# Antibody substitutions at a ferredoxin interface

The target is a ferredoxin from Verrucomicrobiota.

Target sequence: MGLIFGDSNTNINGLNINFMADIANRYPENVTGKFYVDNQCIDCDLCRETAPDNFTRNDDGGYSYVYKQPTTPDEEARCKEAMEGCPVEAIGNNGP

Starting antibody Fv, with VH and VL each numbered sequentially: VH: EVQLVQSGAEVKKPGESLRISCKGSGYKFTGYTIEWVRQMPGKGLEWMGDIDPLYSVTTYSPSFQGHVTISADKSISTAYLQWSSLKASDTAMYYCARRKGRRALVFEYWGQGTLVTVSS VL: DIVMTQTPLSLPVTPGEPASISCKSSQSLLYPRGSLQGLTWYLQKPGQSPQLLIYWASKRASGVPDRFSGSGSGTDFTLKISRVEAEDVGVYYCQNSRQYPVTFGQGTKLEIK

Every structure here is a prediction, and every judgement of binding is computed from those structures rather than measured.

## The heavy-chain loops and CDR-L1

The first variant puts proline in place of VH Gly101 and lysine in place of VH Arg102. In the starting design these CDR-H3 residues graze the target, the glycine at Asp43 and Gly62, the arginine at Gly61 and Gly62. The variant ranks lower, and its position on the target is uncertain. Proline may restrict a bend the loop needs, although the lysine could also be responsible.

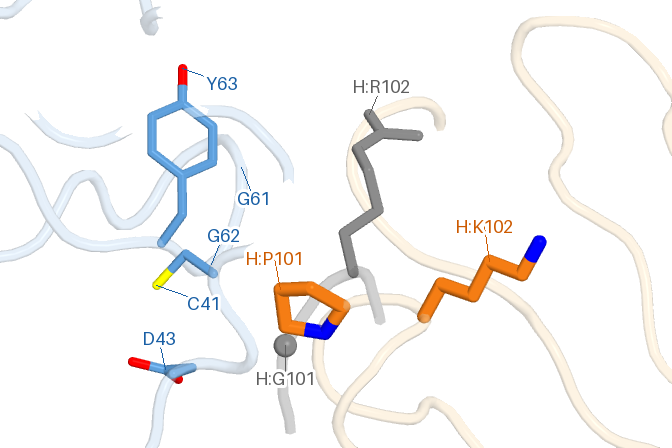
VH Pro101 and Lys102 are overlaid on the earlier pose near target Asp43, Gly61 and Gly62, with old side chains gray, new ones orange and target residues blue. These views use one predicted model apiece and draw its polar contacts as dashes; the text follows the consensus of the predictions, so the two can differ.

Next come arginine in place of VL Tyr31 and isoleucine in place of VL Arg33. The tyrosine rests on target Ile42, Pro87 and Val88. The arginine forms a salt bridge with target Glu89 and hydrogen-bonds to the backbone of Glu84 and Pro87. This pair comes out far behind in the prediction, with no reliable pose. It plausibly spoils two matches at once, putting charge on a hydrophobic patch and removing it beside a carboxylate.

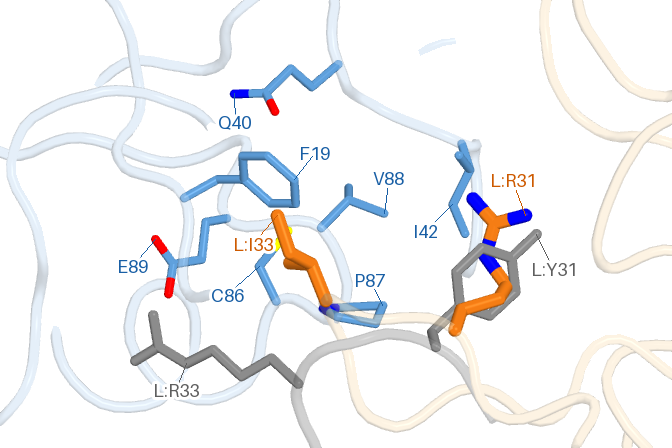
VL Arg31 and Ile33 are overlaid on the earlier pose beside target Ile42, Pro87, Val88 and Glu89.

Aspartate in place of VH Tyr32 is paired with serine in place of VH Ala104. The tyrosine lies against target Gly61 and Gly62 and hydrogen-bonds to the backbone of Asp59 and Gly62, while the alanine touches Ile42. The variant underperforms in silico and cannot be placed with confidence. Aspartate may be repelled by target Asp59 and Asp60, and serine brings a polar group to a nonpolar contact.

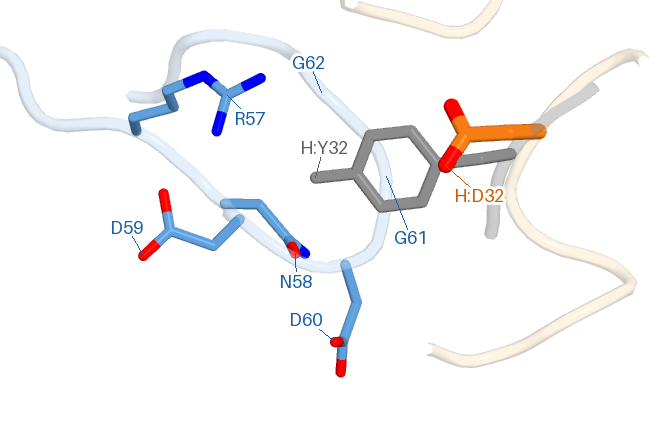
VH Asp32 replaces tyrosine beside the target stretch from Arg57 to Gly62.

Another variant has tyrosine in place of VH Arg103, which leans on target Gln40, and glutamate in place of VL Arg33, the partner of target Glu89. It ranks lower, without a dependable model of the complex. Charge reversal beside target Glu84 and Glu89 is a likely cost, and both substitutions remove positive charge facing an acidic protein.

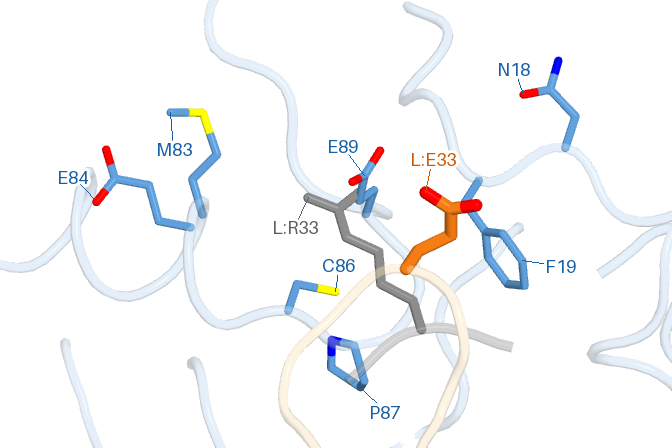
VL Glu33 replaces arginine near target Glu84, Pro87 and Glu89.

Serine in place of VH Ala104, against target Ile42, returns alongside lysine in place of VL Leu30, which has no persistent contact. The prediction puts this variant behind and leaves its pose unresolved. Two setbacks now share the serine, suggesting that a hydroxyl is unwelcome here, though it is never tested alone.

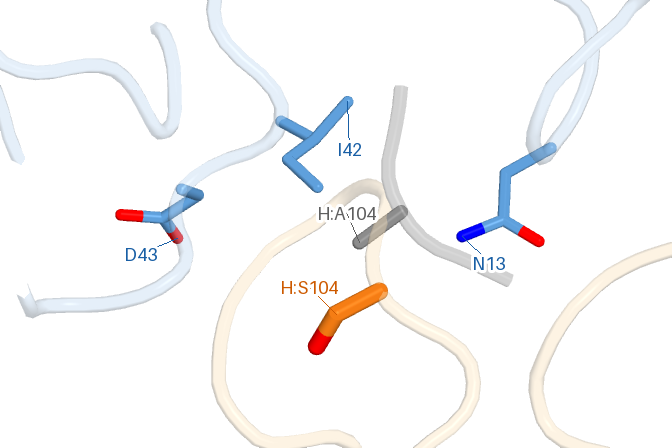
VH Ser104 replaces alanine near target Ile42 and Asp43.

## The aromatic contacts and their neighbours

Glutamine in place of VL Tyr31 and tryptophan's smaller counterpart, tyrosine, in place of VL Trp56 alter two rings that meet target Ile42. Trp56 also covers target Asp43 and Cys44. The result ranks lower and yields no trustworthy pose. Both substitutions reduce nonpolar surface, probably weakening the packing around Ile42.

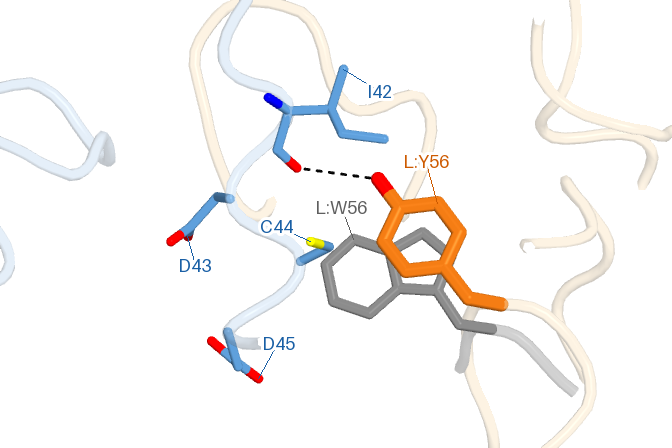
VL Tyr56 replaces tryptophan beside target Ile42, Asp43 and Cys44.

Phenylalanine in place of VH Tyr32 removes the hydroxyl facing the target backbone, while valine in place of VL Pro32 alters a light contact with target Pro87. The variant ranks about level, so the starting design remains the running best. The new ring lies on target Asp60, Gly61 and Gly62, and the valine makes no lasting contact. The tyrosine's hydrogen bonds appear dispensable.

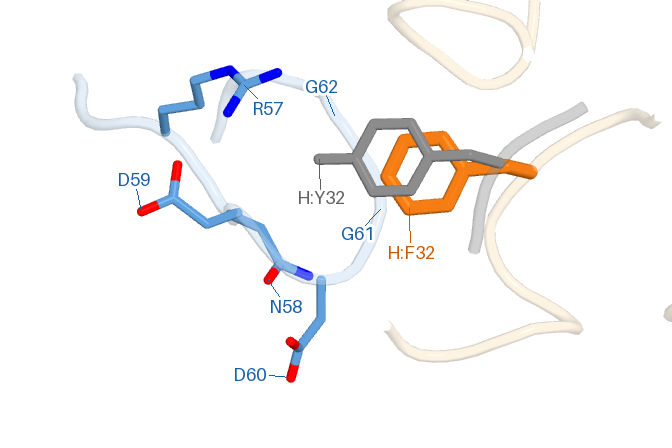
VH Phe32 replaces tyrosine beside target Asp59, Asp60, Gly61 and Gly62.

The following variant carries arginine in place of VL Leu36, which sits against target Pro87, and serine in place of VL Arg98, which has no stable partner. It underperforms badly in silico, and no convincing pose emerges. Forcing a long, charged side chain into a hydrophobic contact is the likelier cause, though losing Arg98 may contribute.

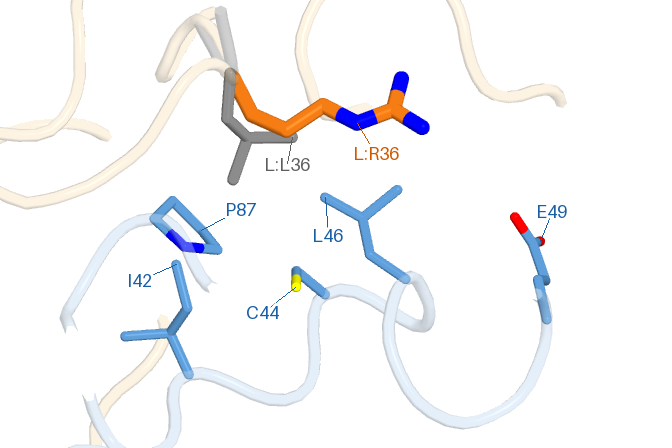
VL Arg36 is overlaid on the earlier pose near target Cys44, Leu46 and Pro87.

## CDR-H3 and the surface around target Ile42

Glycine in place of VH Ala104 removes the methyl group touching target Ile42. It comes with glutamate in place of VL Gln99, which makes no regular contact. This variant comes out ahead in the prediction and becomes the running best. Gly104 only brushes Ile42, but VH Arg103 now packs against it, and VL Glu99 grazes target Ile12. Glycine may give the loop room or flexibility to settle, although the two effects cannot be separated.

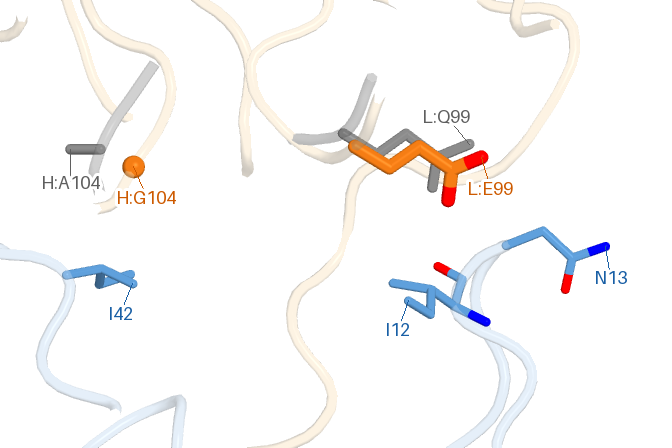
VH Gly104 and VL Glu99 are shown with target Ile12, Asn13 and Ile42.

On this background, arginine is tried in place of VH Gly31, which skims target Asp60 and Gly61, with threonine in place of VH Arg103. That arginine now spans target Gln40 and Ile42 and hydrogen-bonds to the backbone of Asn39. The variant ranks much lower, with no secure placement. Threonine is probably too short to keep those contacts, and Arg31 may crowd the target loop.

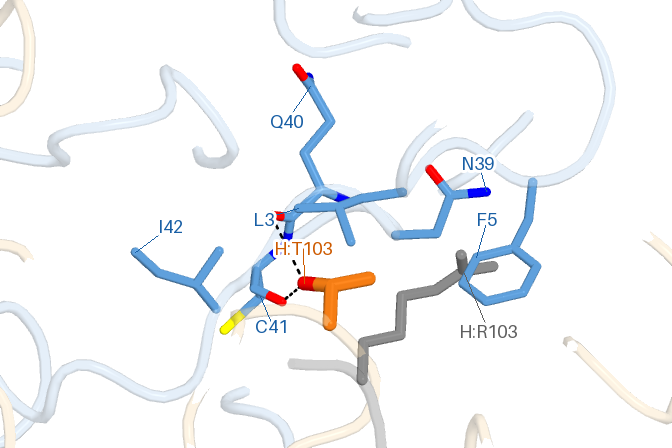
VH Thr103 replaces arginine near target Asn39, Gln40 and Ile42.

Glutamine in place of VH Gly101, which lightly touches target Asp43, Arg57 and Gly62, is combined with threonine in place of VL Ser28, which has no steady partner. The variant falls far behind in the prediction, its pose undetermined. Together with the earlier proline, this suggests that position 101 needs glycine's small size or backbone freedom.

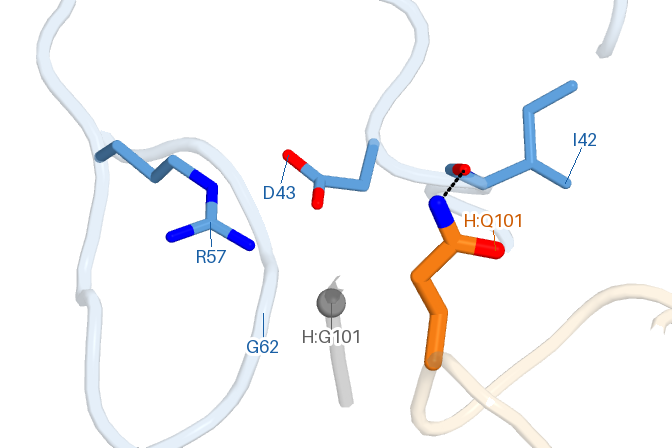
VH Gln101 replaces glycine near target Asp43, Arg57 and Gly62.

Leucine in place of VL Tyr31 changes the contact with target Ile42, Pro87 and Val88. Aspartate in place of VL Lys59 changes a residue that forms salt bridges with target Asp45 and Glu49. The pair underperforms by a wide margin in silico and gives no credible pose. Turning attraction into repulsion could explain this by itself, so the leucine remains hard to judge.

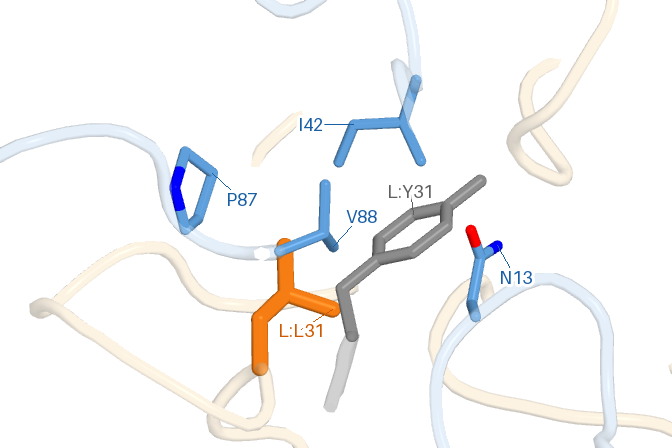
VL Leu31 replaces tyrosine near target Ile42, Pro87 and Val88.

Two tyrosines then change together, with leucine in place of VH Tyr32 and phenylalanine in place of VL Tyr31. The former currently hydrogen-bonds to target Arg57 and the backbone of Asp59 and Gly62, and the latter covers the Ile42 patch. The variant ranks higher and takes over as the running best.

In a shifted pose, VL Phe31 keeps the tyrosine's packing partners, while VH Leu32 only skirts target Asp60 to Gly62. VH Arg102 gains a backbone hydrogen bond with target Gly61, and VH Arg103 trades packing on Gln40 for Cys41. Hydrogen bonds from VH Lys100 to target Asp43 and from VL Tyr55 to target Asp45 disappear. A wholly nonpolar ring may suit the patch, and the smaller leucine may let CDR-H3 reseat, but neither is isolated.

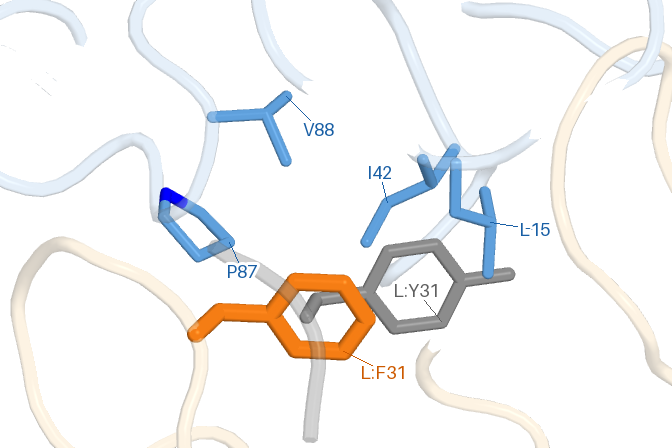
VL Phe31 replaces tyrosine among target Leu15, Ile42, Pro87 and Val88.

## The rim of the interface

Alanine in place of VH Thr33 and leucine in place of VL Arg98 affect residues without consistent target contacts. The variant comes out even in the prediction and is not carried forward. Leu98 just reaches target Leu15 and Ala33 gains no partner, apparently too little change to matter.

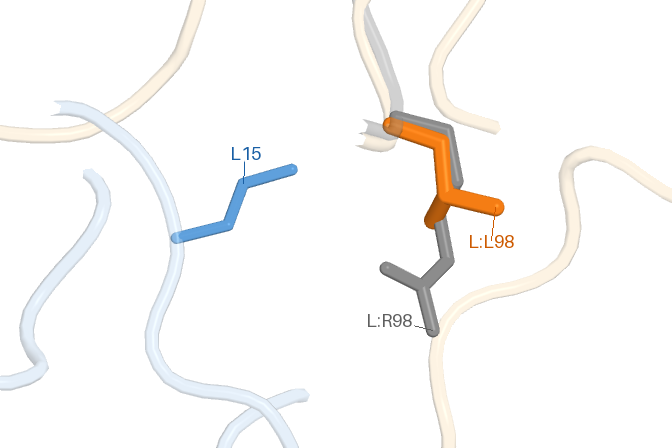
VL Leu98 replaces arginine near target Leu15.

Leucine in place of VL Arg98 is tried again, now with alanine in place of VL Pro32, which brushes target Pro87. This combination ranks lower. Neither new residue holds a contact, the pose moves, and VL Arg33 loses its backbone hydrogen bond to Pro87. Since Leu98 was just tolerated, suspicion falls on the alanine. It may support the loop's shape less well than proline or the branched valine tolerated earlier.

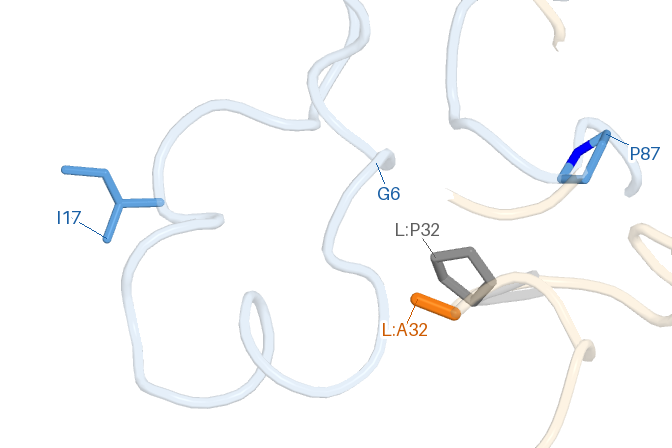
VL Ala32 replaces proline near target Ile17 and Pro87.

Isoleucine in place of VH Val57 and serine in place of VL Glu99 involve positions that lack steady contacts in the running best. In silico the variant performs about equally and is set aside. The pose shifts, but neither residue engages the target. Glu99 therefore seems inessential, which hints that Gly104 mattered more in their joint gain.

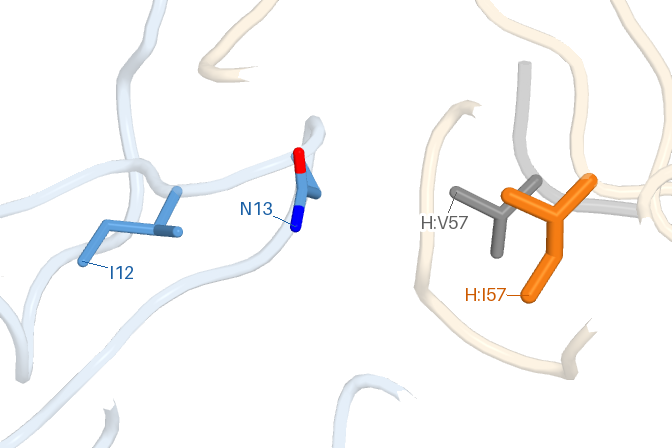
VH Ile57 replaces valine, shown with target Ile12 and Asn13.

Glutamate in place of VH Val57 is paired with isoleucine in place of VH Val106, neither valine having a regular target partner. The variant outperforms the running best in silico and replaces it. Neither new residue makes a stable contact, but the pose shifts, and VL Phe31 leaves target Pro87 and Val88 for Ile12 while keeping Ile42. The effect is presumably indirect, as the contacts do not explain it.

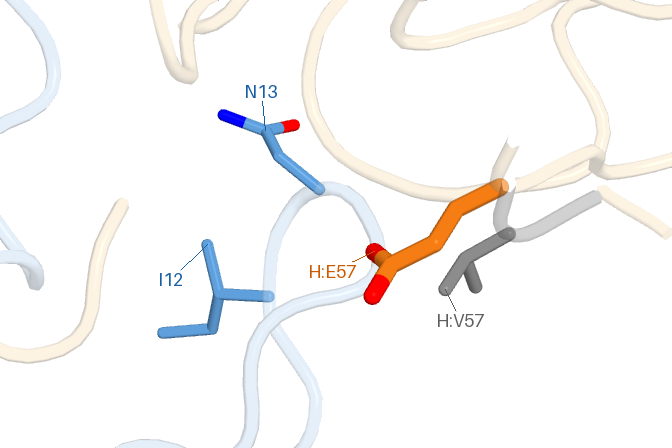
VH Glu57 replaces valine, shown with target Ile12 and Asn13.

## What the predictions favor

This last variant is the best overall. It carries VH Leu32, Glu57, Gly104 and Ile106 with VL Phe31 and Glu99, and it ranks far above the starting design, although its interface is predicted with only moderate confidence.

Final design: VH: EVQLVQSGAEVKKPGESLRISCKGSGYKFTGLTIEWVRQMPGKGLEWMGDIDPLYSETTYSPSFQGHVTISADKSISTAYLQWSSLKASDTAMYYCARRKGRRGLIFEYWGQGTLVTVSS VL: DIVMTQTPLSLPVTPGEPASISCKSSQSLLFPRGSLQGLTWYLQKPGQSPQLLIYWASKRASGVPDRFSGSGSGTDFTLKISRVEAEDVGVYYCQNSREYPVTFGQGTKLEIK

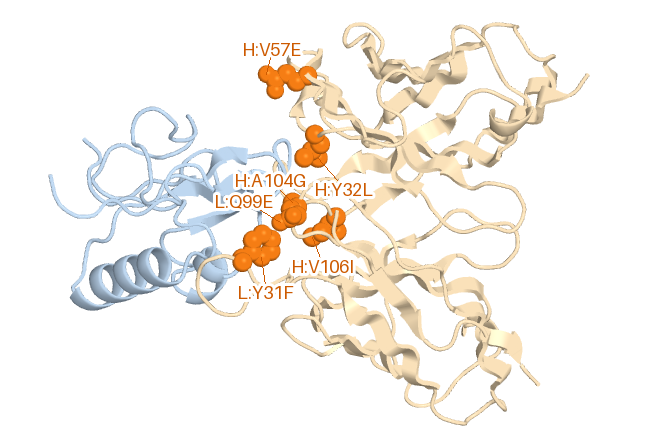
The whole final complex shows the target in pale blue, the binder in pale orange and the side chains that differ from the start as orange spheres.

The predictions favor a hydrophobic centre over target Ile42, Cys44 and Pro87, supplied by aromatic rings at VL 31 and 56 and leucine at VL 36. In the final model, packing extends to target Ile12 through VL Phe31, Pro32 and Arg98, and to Asn13 through VH Leu105 and VL Tyr100.

Around that centre, they favor positive side chains matched to target carboxylates: VH Lys100 with Asp43, VL Lys59 with Asp45 and Glu49, and VL Arg33 with Glu89. CDR-H3 does best with glycines at 101 and 104 and with Arg102 and Arg103 retained. Arg102 pairs backbone to backbone with target Gly61 and Gly62, while the long Arg103 reaches Leu15, Asn39, Cys41 and Ile42. At VH 32, a nonpolar residue suffices.

Because substitutions always come in pairs, individual preferences remain inferences. With that caution, the predictions argue against charged or polar replacements in the hydrophobic centre, acidic residues facing target carboxylates, a short side chain at VH 103, and added bulk or rigidity at VH 101.